Side-chain swaps in a nanobody modelled against KhpA

The target is the bacterial RNA-binding protein KhpA: MKQLIEYIVSNIVNHPESVSVSEEATEDKDTTKYLIKVDPEDVGRVIGKQGKVIKAIRQLVRIAAIQKGTRAIVDLLEDETKVAAPQEPPAESPAETSVELSTEE

The binder is a nanobody, which starts as: EVQLVESGGGLVQPGGSLRLSCAASGRTDDIYRMGWFRQAPGKGRELVASISSWYDSTYYPDSVEGRFTISRDNAKRMVYLQMNSLRAEDTAVYYCAAKDYARPGGEYDYWGQGTQVTVSS

Here is the predicted structure of the unmutated complex.
Amino acid sequence: MKQLIEYIVSNIVNHPESVSVSEEATEDKDTTKYLIKVDPEDVGRVIGKQGKVIKAIRQLVRIAAIQKGTRAIVDLLEDETKVAAPQEPPAESPAETSVELSTEE
Amino acid sequence: EVQLVESGGGLVQPGGSLRLSCAASGRTDDIYRMGWFRQAPGKGRELVASISSWYDSTYYPDSVEGRFTISRDNAKRMVYLQMNSLRAEDTAVYYCAAKDYARPGGEYDYWGQGTQVTVSS
Repeated sequence: MKQLIEYIVSNIVNHPESVSVSEEATEDKDTTKYLIKVDPEDVGRVIGKQGKVIKAIRQLVRIAAIQKGTRAIVDLLEDETKVAAPQEPPAESPAETSVELSTEE
Repeated sequence: EVQLVESGGGLVQPGGSLRLSCAASGRTDDIYRMGWFRQAPGKGRELVASISSWYDSTYYPDSVEGRFTISRDNAKRMVYLQMNSLRAEDTAVYYCAAKDYARPGGEYDYWGQGTQVTVSS
């Protein structure tokens, strides 16, 4: 299960070298919790808009766990030590005055 | 833009309880995680709880595990922090914060003004 999650996540992030998955036992002996750790830049890729990506990962893992006669909980370990300063308006002007990056969705 | 407004702070005795509320307004559709931070005088800002808006996920640091509970009501755009078994070291200004999926970096992009919690005998 851990290797499956690592494989999927490593193929959708920009920093696959930072991907790790850890296992935690739960109070329910038949349930294992898997914590995904990724580079903070990649958190959004793993979550997806409206949670679509993380929900898909959970669905696949849930199905695979049932086939093995077990239960799995999947969660993303976010970087809780990184605290943005209070909302800072861009300095006197945004650095992105050029359009080379912002004109292409 | 998103506005966050905290309420529920106050003075409480050690061992007591408080419930903080955070009301979110504005363009909240892309807010995917909300959290509570605290800052004691002379100390840095510390995360004490966070909760995903889109899926079932909560986080607590060891310092509050078992004592604080975060919950949410997406229909009301509210996040709550139930604080039990309060100690003097929990005295701080408590801030509500939110992450915007549309902004890169995974940072908390929006912050409330804070509500004071004082635990004193």

Numbering is sequential along each chain and follows no antibody convention. All structures and outcomes here are computed predictions, and none comes from an assay.

The site on the target includes a helical surface bearing Ile47, Ile54, Lys55 and Arg58, the loop from Gly48 to Gly51, a strand carrying Asp75 and Leu76, and a stretch running on from the acidic Glu78 and Glu80. The starting nanobody lays Trp54 and Tyr55 of CDR2 against the loop and helical surface, while its Arg33 and Lys99 pair with those glutamates. Each design is made from, and compared with, the best so far, called the reference.

(1) Y55L/E107G lowers predicted affinity. In the reference, binder Tyr55 rests on target Ile54, Lys55 and Arg58, and Glu107 in CDR3 forms a salt bridge with target Lys82. The swaps remove a ring and a charge, but the variant has no reliable pose to show which loss matters. The starting design remains the reference.

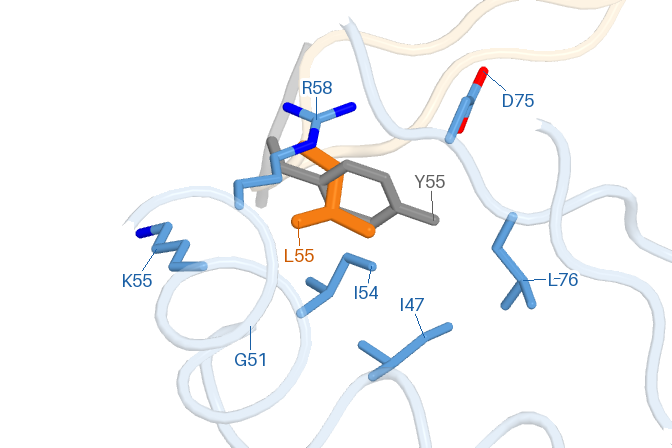
Y55L, overlaid on the earlier pose near target Ile54, Lys55 and Arg58, with the old side chain gray, the new one orange and target residues blue. The close-ups each come from a single predicted structure, whose polar contacts are dashed; the text goes by what most predictions agree on, which may be fewer bonds.

(2) W54Y/Y55L/G106H is superior by the score and becomes the reference. The pose shifts. Binder Tyr54 keeps only Gln50 and Gly51 of the tryptophan's target partners, Leu55 sits against the hydrophobic target Ile54 and Leu76, and His106 in CDR3 packs on target Pro40. Binder Asp29 gains hydrogen bonds to target Gln50, while polar links to target Arg58, Asp75 and Glu78 lapse. Y55L also appears in design 1, so its effect may depend on its companions.

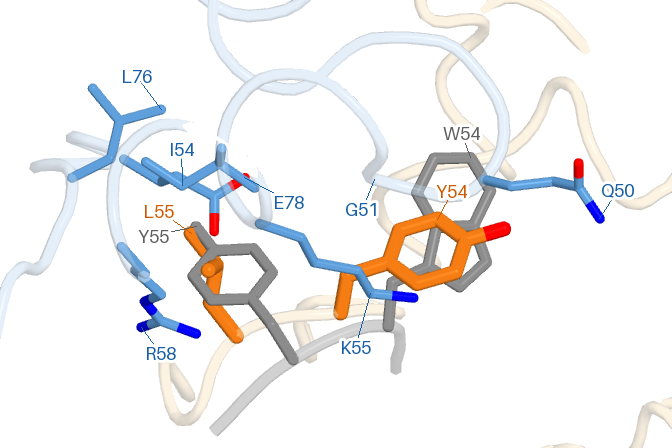
W54Y and Y55L, with target Gln50, Gly51, Ile54 and Leu76.

(3) With G105A, predicted affinity is essentially unchanged, and the reference stands. Where the CDR3 glycine only grazes the target, alanine packs against target Pro40 and Val43 and makes a backbone hydrogen bond with Pro40. Binder His106 gains a backbone bond to target Ala84, but binder Ser52 loses its bond to target Glu78, so gains and losses may cancel.

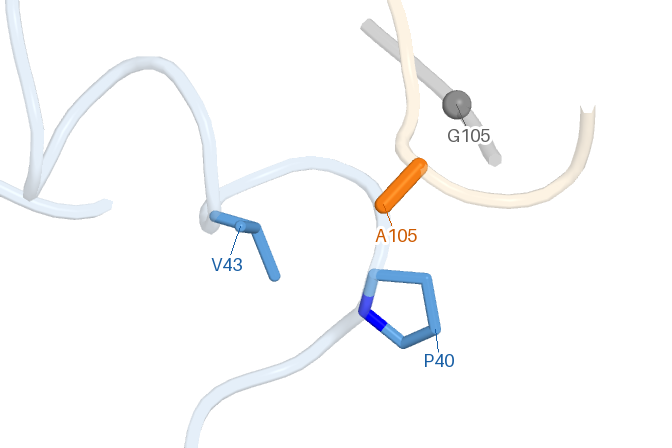
G105A beside target Pro40 and Val43.

(4) Y32F/S52P/Y101F is far inferior by the score and yields no dependable pose. In the reference, binder Tyr32 (CDR1) covers target Val43, Gly44 and Ile47, Tyr101 (CDR3) covers Gly44, Gly48 and Lys49, and Ser52 (CDR2) hydrogen-bonds to Glu78. Each swap removes a hydroxyl, and proline may also strain CDR2, but their effects cannot be separated.

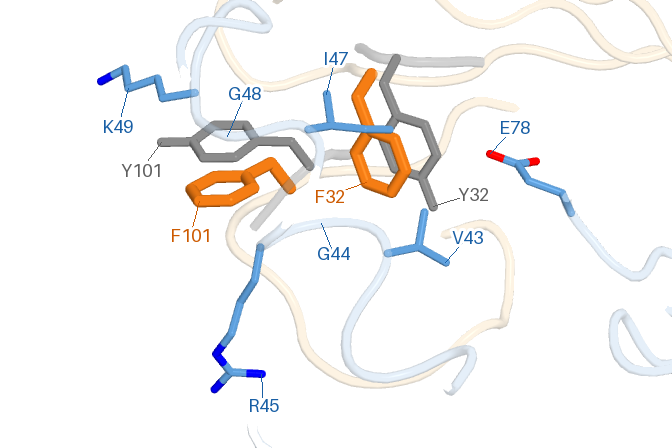
Y101F and Y32F near target Val43, Gly44, Ile47, Gly48 and Lys49.

(5) Predicted affinity is much lower for Y54F/H106G. The binder gives up the hydroxyl of the ring lying on target Gln50 and Gly51, along with the histidine that meets target Pro40. Either could help seat the nanobody, and the variant's pose is too uncertain to decide between them.

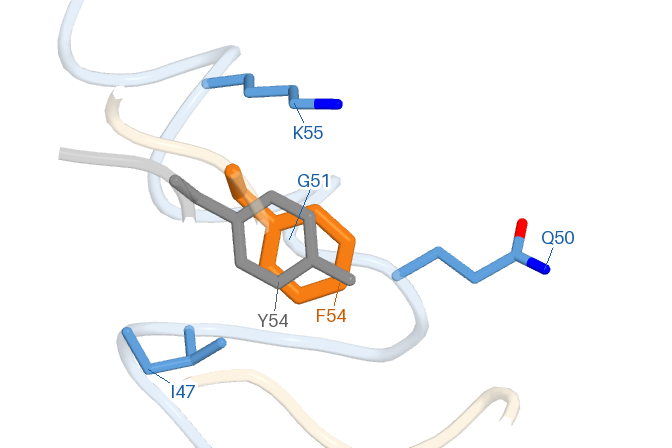
Y54F with target Ile47, Gln50, Gly51 and Lys55.

(6) Y59W/Y108L also gives a much lower predicted affinity, without a settled pose. Both binder tyrosines pack on target Glu80 in the reference, Tyr59 from CDR2 and Tyr108 from CDR3, and Tyr108 also hydrogen-bonds to it and touches target Val83. Leucine cannot make that bond, and tryptophan may be too bulky for its place.

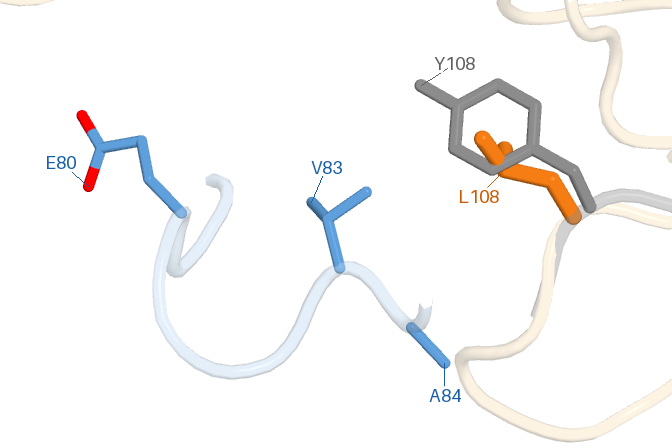
Y108L near target Glu80, Val83 and Ala84.

(7) R103G raises predicted affinity and is carried into the reference. The CDR3 arginine has no persistent contact with the target, and the glycine merely brushes target Glu41, so contacts do not explain the gain. Glycine may let the loop adopt a more suitable backbone shape.

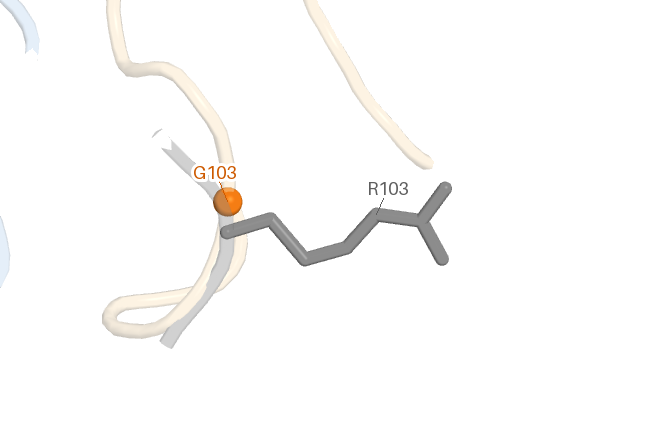
R103G, with no target residue close enough to be drawn.

(8) D29Q/A102R is superior by the score, and both swaps are kept. Gln29 in CDR1 retains the aspartate's packing on target Lys49 and Gln50 and its backbone bond with Gln50, though the additional hydrogen bond goes, as does the salt bridge from binder Asp30 to target Lys49. Position 102 in CDR3 has no stable target contact before or after, but nearby binder Pro104 gains a backbone bond with target Glu41. A better-seated CDR3 is one possible reason, though neither swap can be credited alone.

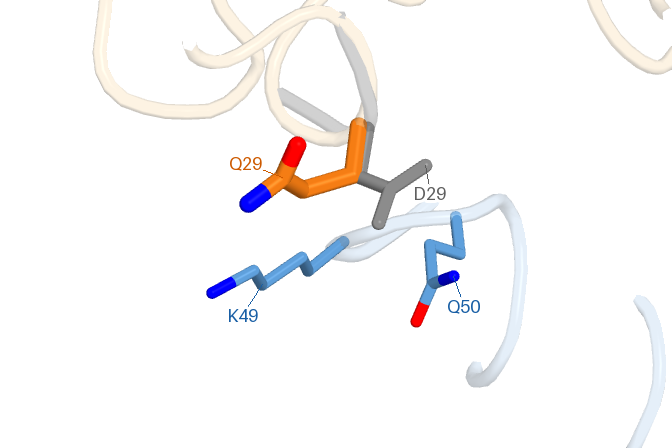
D29Q beside target Lys49 and Gln50.

(9) For Y59N, predicted affinity is lower. The binder's tyrosine spans target Glu80 and Thr81, whereas the shorter asparagine reaches only Glu80. The backbone bonds from binder Pro104 and His106 to target Glu41 and Ala84 also disappear. This single swap suggests that the ring steadies the interface beyond its immediate neighbours.

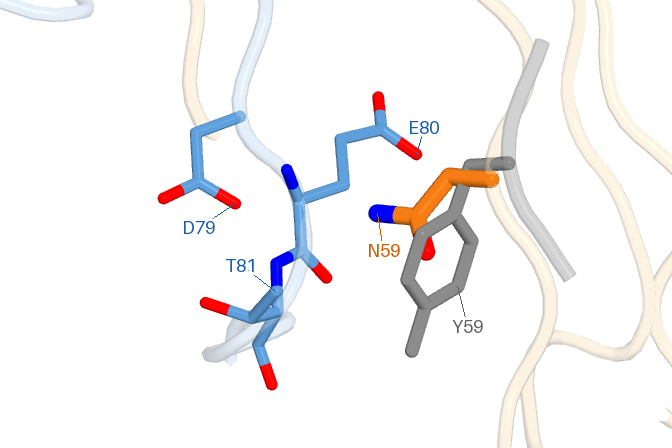
Y59N with target Asp79, Glu80 and Thr81.

(10) R27E/Y101R proves far inferior by the score, and no reliable pose emerges. Arg27 in CDR1 lies near the like-charged target Lys49, so glutamate looks chemically suitable there. The other swap, however, puts a positive charge where binder Tyr101 packs on that same lysine and on target Gly44 and Gly48, which could outweigh any benefit.

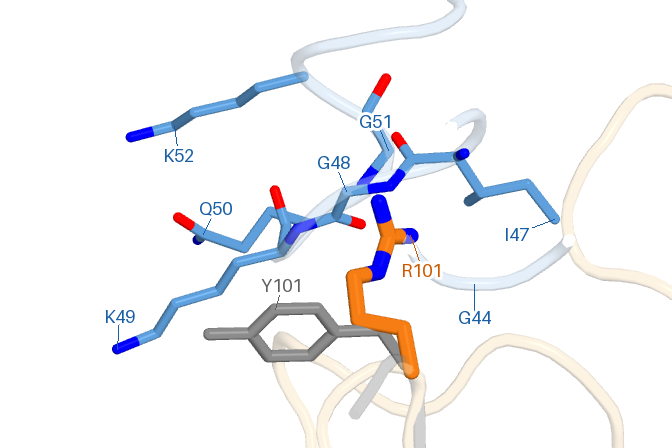
Y101R, overlaid on the earlier pose near target Gly44, Gly48 and Lys49.

(11) Y32E/Y54L/P104E sharply lowers predicted affinity and leaves the pose unresolved. A charge replaces binder Tyr32 against the nonpolar target Val43 and Ile47, the ring over target Gln50 and Gly51 is lost, and another glutamate replaces the proline whose backbone bonds to target Glu41. Burial of charge, lost packing and repulsion are all plausible causes.

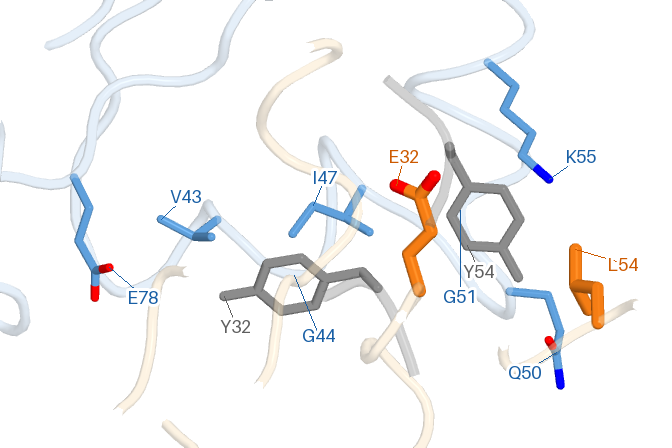
Y32E and Y54L near target Val43, Ile47, Gln50 and Gly51.

(12) With L55Y/P104S/G105E, predicted affinity is far lower. Binder Tyr55 leaves target Ile54 for Ile47 and Asp75, keeps Leu76 and hydrogen-bonds to Glu78. Binder Ser104 lacks the proline's bond to target Glu41, and Glu105 forms a salt bridge with target Lys37 but approaches the like-charged Glu78. Binder Tyr32 and Tyr101 both lose target Gly44. The new polar contacts apparently fail to repay these disturbances.

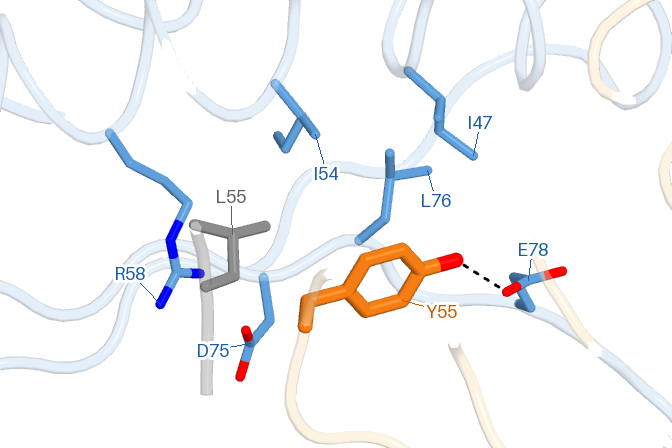
L55Y among target Ile47, Ile54, Asp75, Leu76 and Glu78.

(13) Y54F/R102A is far inferior by the score. Binder Phe54 still covers target Gln50 and Gly51 and adds Ile47, and Ala102, like the arginine, makes no lasting contact. Elsewhere, binder His106 loses its bond to target Ala84 and Tyr108 its packing on target Glu80. The local contacts do not account for so large a fall. Y54F is shared with design 5, which casts suspicion on losing the hydroxyl without isolating it.

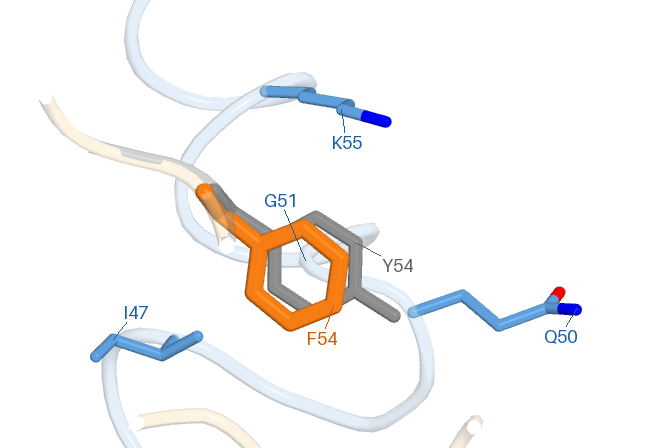
Y54F against target Ile47, Gln50 and Gly51.

(14) Predicted affinity drops steeply with S52L/H106G/E107G. Binder Leu52 trades the serine's hydrogen bond to target Glu78 for packing on Ile47, Leu76 and Glu78. Binder Gly106 lacks the histidine's backbone bond to target Ala84, and position 107 stays marginal. The pose shifts, forming new CDR2 contacts but breaking the bond from binder Gln29 to target Gln50 and the salt bridge from binder Lys99 to target Glu80. The larger leucine may push the nanobody out of register.

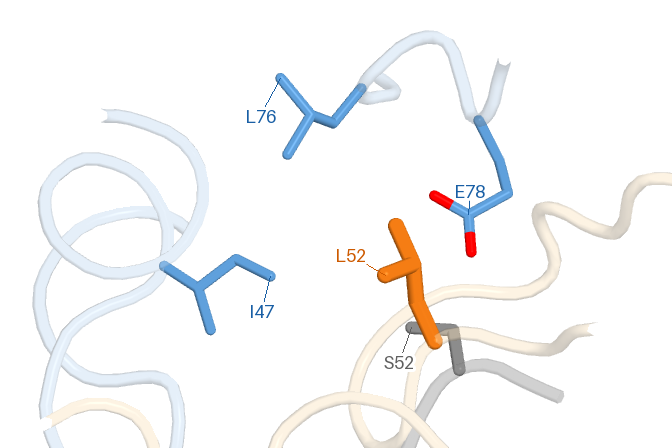
S52L beside target Ile47, Leu76 and Glu78.

(15) R33E/L55F/Y101L has a much lower predicted affinity and no credible pose. Arg33 in CDR1 forms salt bridges with target Glu78 and Glu80, so reversing its charge should turn attraction into repulsion. The design also enlarges binder Leu55 against target Ile54 and Leu76 and removes the ring of binder Tyr101, so the cause may be shared.

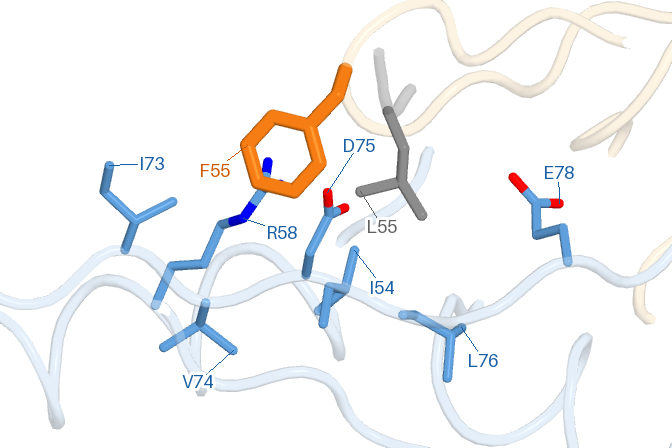
L55F, overlaid on the earlier pose near target Ile54, Leu76 and Glu78.

(16) By the score, R33K/S50L/G103L is far inferior, and its pose is uncertain. Lysine keeps the charge at binder position 33 but lacks arginine's broad guanidinium group for bridging target Glu78 and Glu80. Leucine at 50 in CDR2 cannot repeat the serine's hydrogen bond to Glu80, and leucine at 103 restores bulk where design 7 favors glycine. Any of these may contribute.

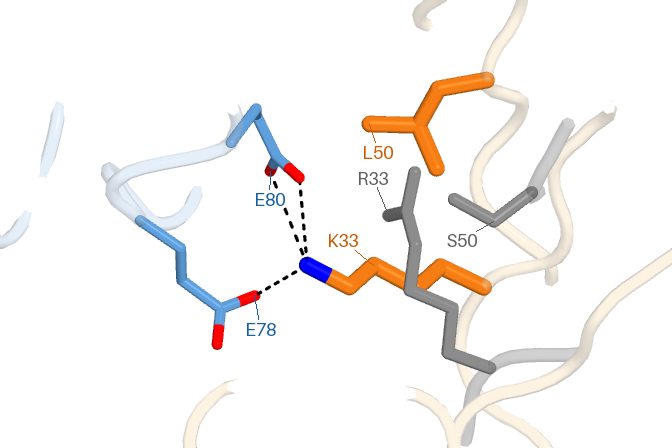
R33K and S50L with target Glu78 and Glu80.

(17) R33Y/Y101F gives a far lower predicted affinity, again with no trustworthy pose. The binder loses Arg33's salt bridges to the target glutamates and the hydroxyl of the ring over target Gly44, Gly48 and Lys49. Every replacement of either residue accompanies a large fall, although neither is ever changed alone.

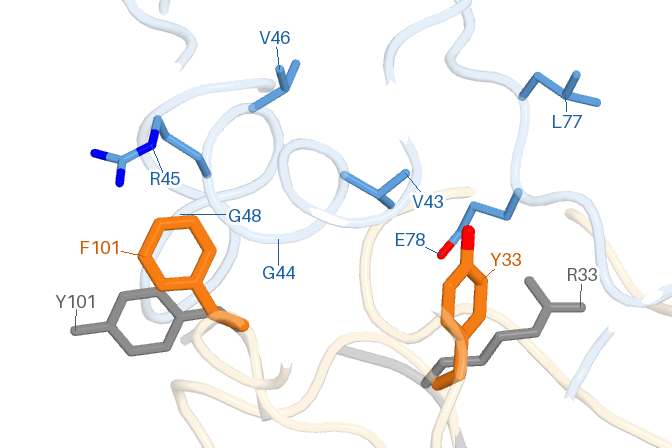
R33Y and Y101F, overlaid on the earlier pose near target Gly44, Gly48 and Glu78.

(18) Q29E is about level by the score, so the reference is retained. Binder Glu29 packs on target Lys49 and Gln50 and keeps the backbone bond with Gln50, just as glutamine does, while binder Tyr108 loses its packing on target Glu80. The added charge forms no salt bridge with Lys49, suggesting that backbone and shape matter more here.

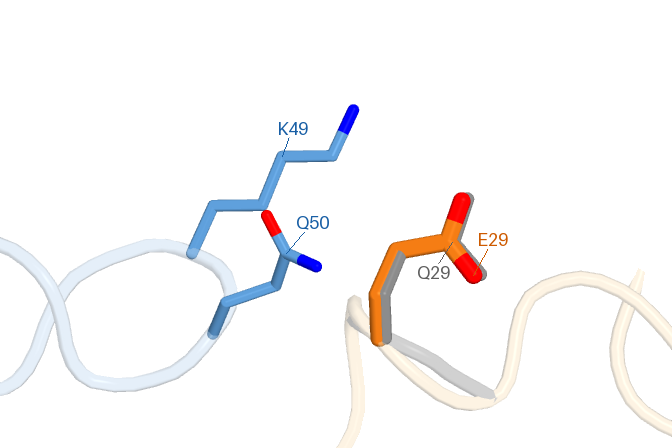
Q29E beside target Lys49 and Gln50, with the old binder overlaid on the new pose.

(19) Q29D/G105S/E107G lowers predicted affinity. Binder Asp29 regains its extra hydrogen bond to target Gln50, Ser105 packs on target Glu41 where glycine skims Pro40, and Gly107 loses the glutamate's faint touch on target Ala84. The backbone bonds of binder Pro104 and His106 vanish, as in design 9, so a displaced CDR3 may be responsible.

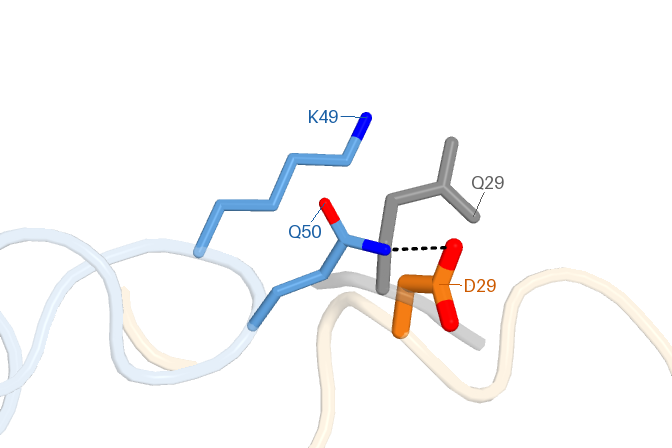
Q29D with target Lys49 and Gln50.

The best overall is design 8, which carries D29Q/W54Y/Y55L/A102R/R103G/G106H. Its predicted affinity is far higher than that of the start, and its interface is modelled with moderate confidence.

Its sequence is: EVQLVESGGGLVQPGGSLRLSCAASGRTQDIYRMGWFRQAPGKGRELVASISSYLDSTYYPDSVEGRFTISRDNAKRMVYLQMNSLRAEDTAVYYCAAKDYRGPGHEYDYWGQGTQVTVSS

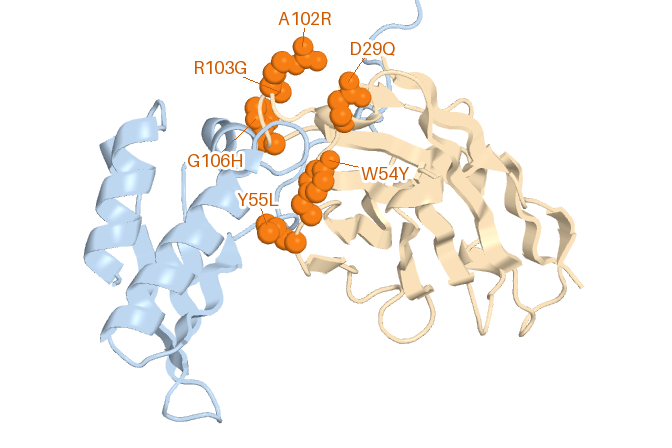
The final complex, with the target pale blue, the binder pale orange and the side chains that differ from the start as orange spheres.

The predictions favor a binder that meets target Glu78 and Glu80 with positive charges and hydroxyls: Arg33 and Lys99 for salt bridges, and Ser50, Ser52 and Tyr108 for hydrogen bonds, with the ring of Tyr59 alongside. Over the target's glycine-rich surface from Val43 to Gly51, they favor tyrosines at binder positions 32, 54 and 101, while Leu55 suits the hydrophobic target Ile54 and Leu76. Binder position 29 accepts glutamine or glutamate, both of which keep the backbone bond with target Gln50. In CDR3, the favored arrangement has glycine at 103, glycine or alanine at 105, and Pro104 and His106 bonding through their backbones to target Glu41 and Ala84.

The predictions weigh against replacing binder Arg33, stripping the interface tyrosines of their rings or hydroxyls, crowding the serines, and placing acidic side chains near the target's glutamates. Single swaps support glycine over arginine at 103, tyrosine over asparagine at 59, and the tolerance at 29 and 105. The other preferences are inferred from modelled contacts and combined swaps, and are less certain.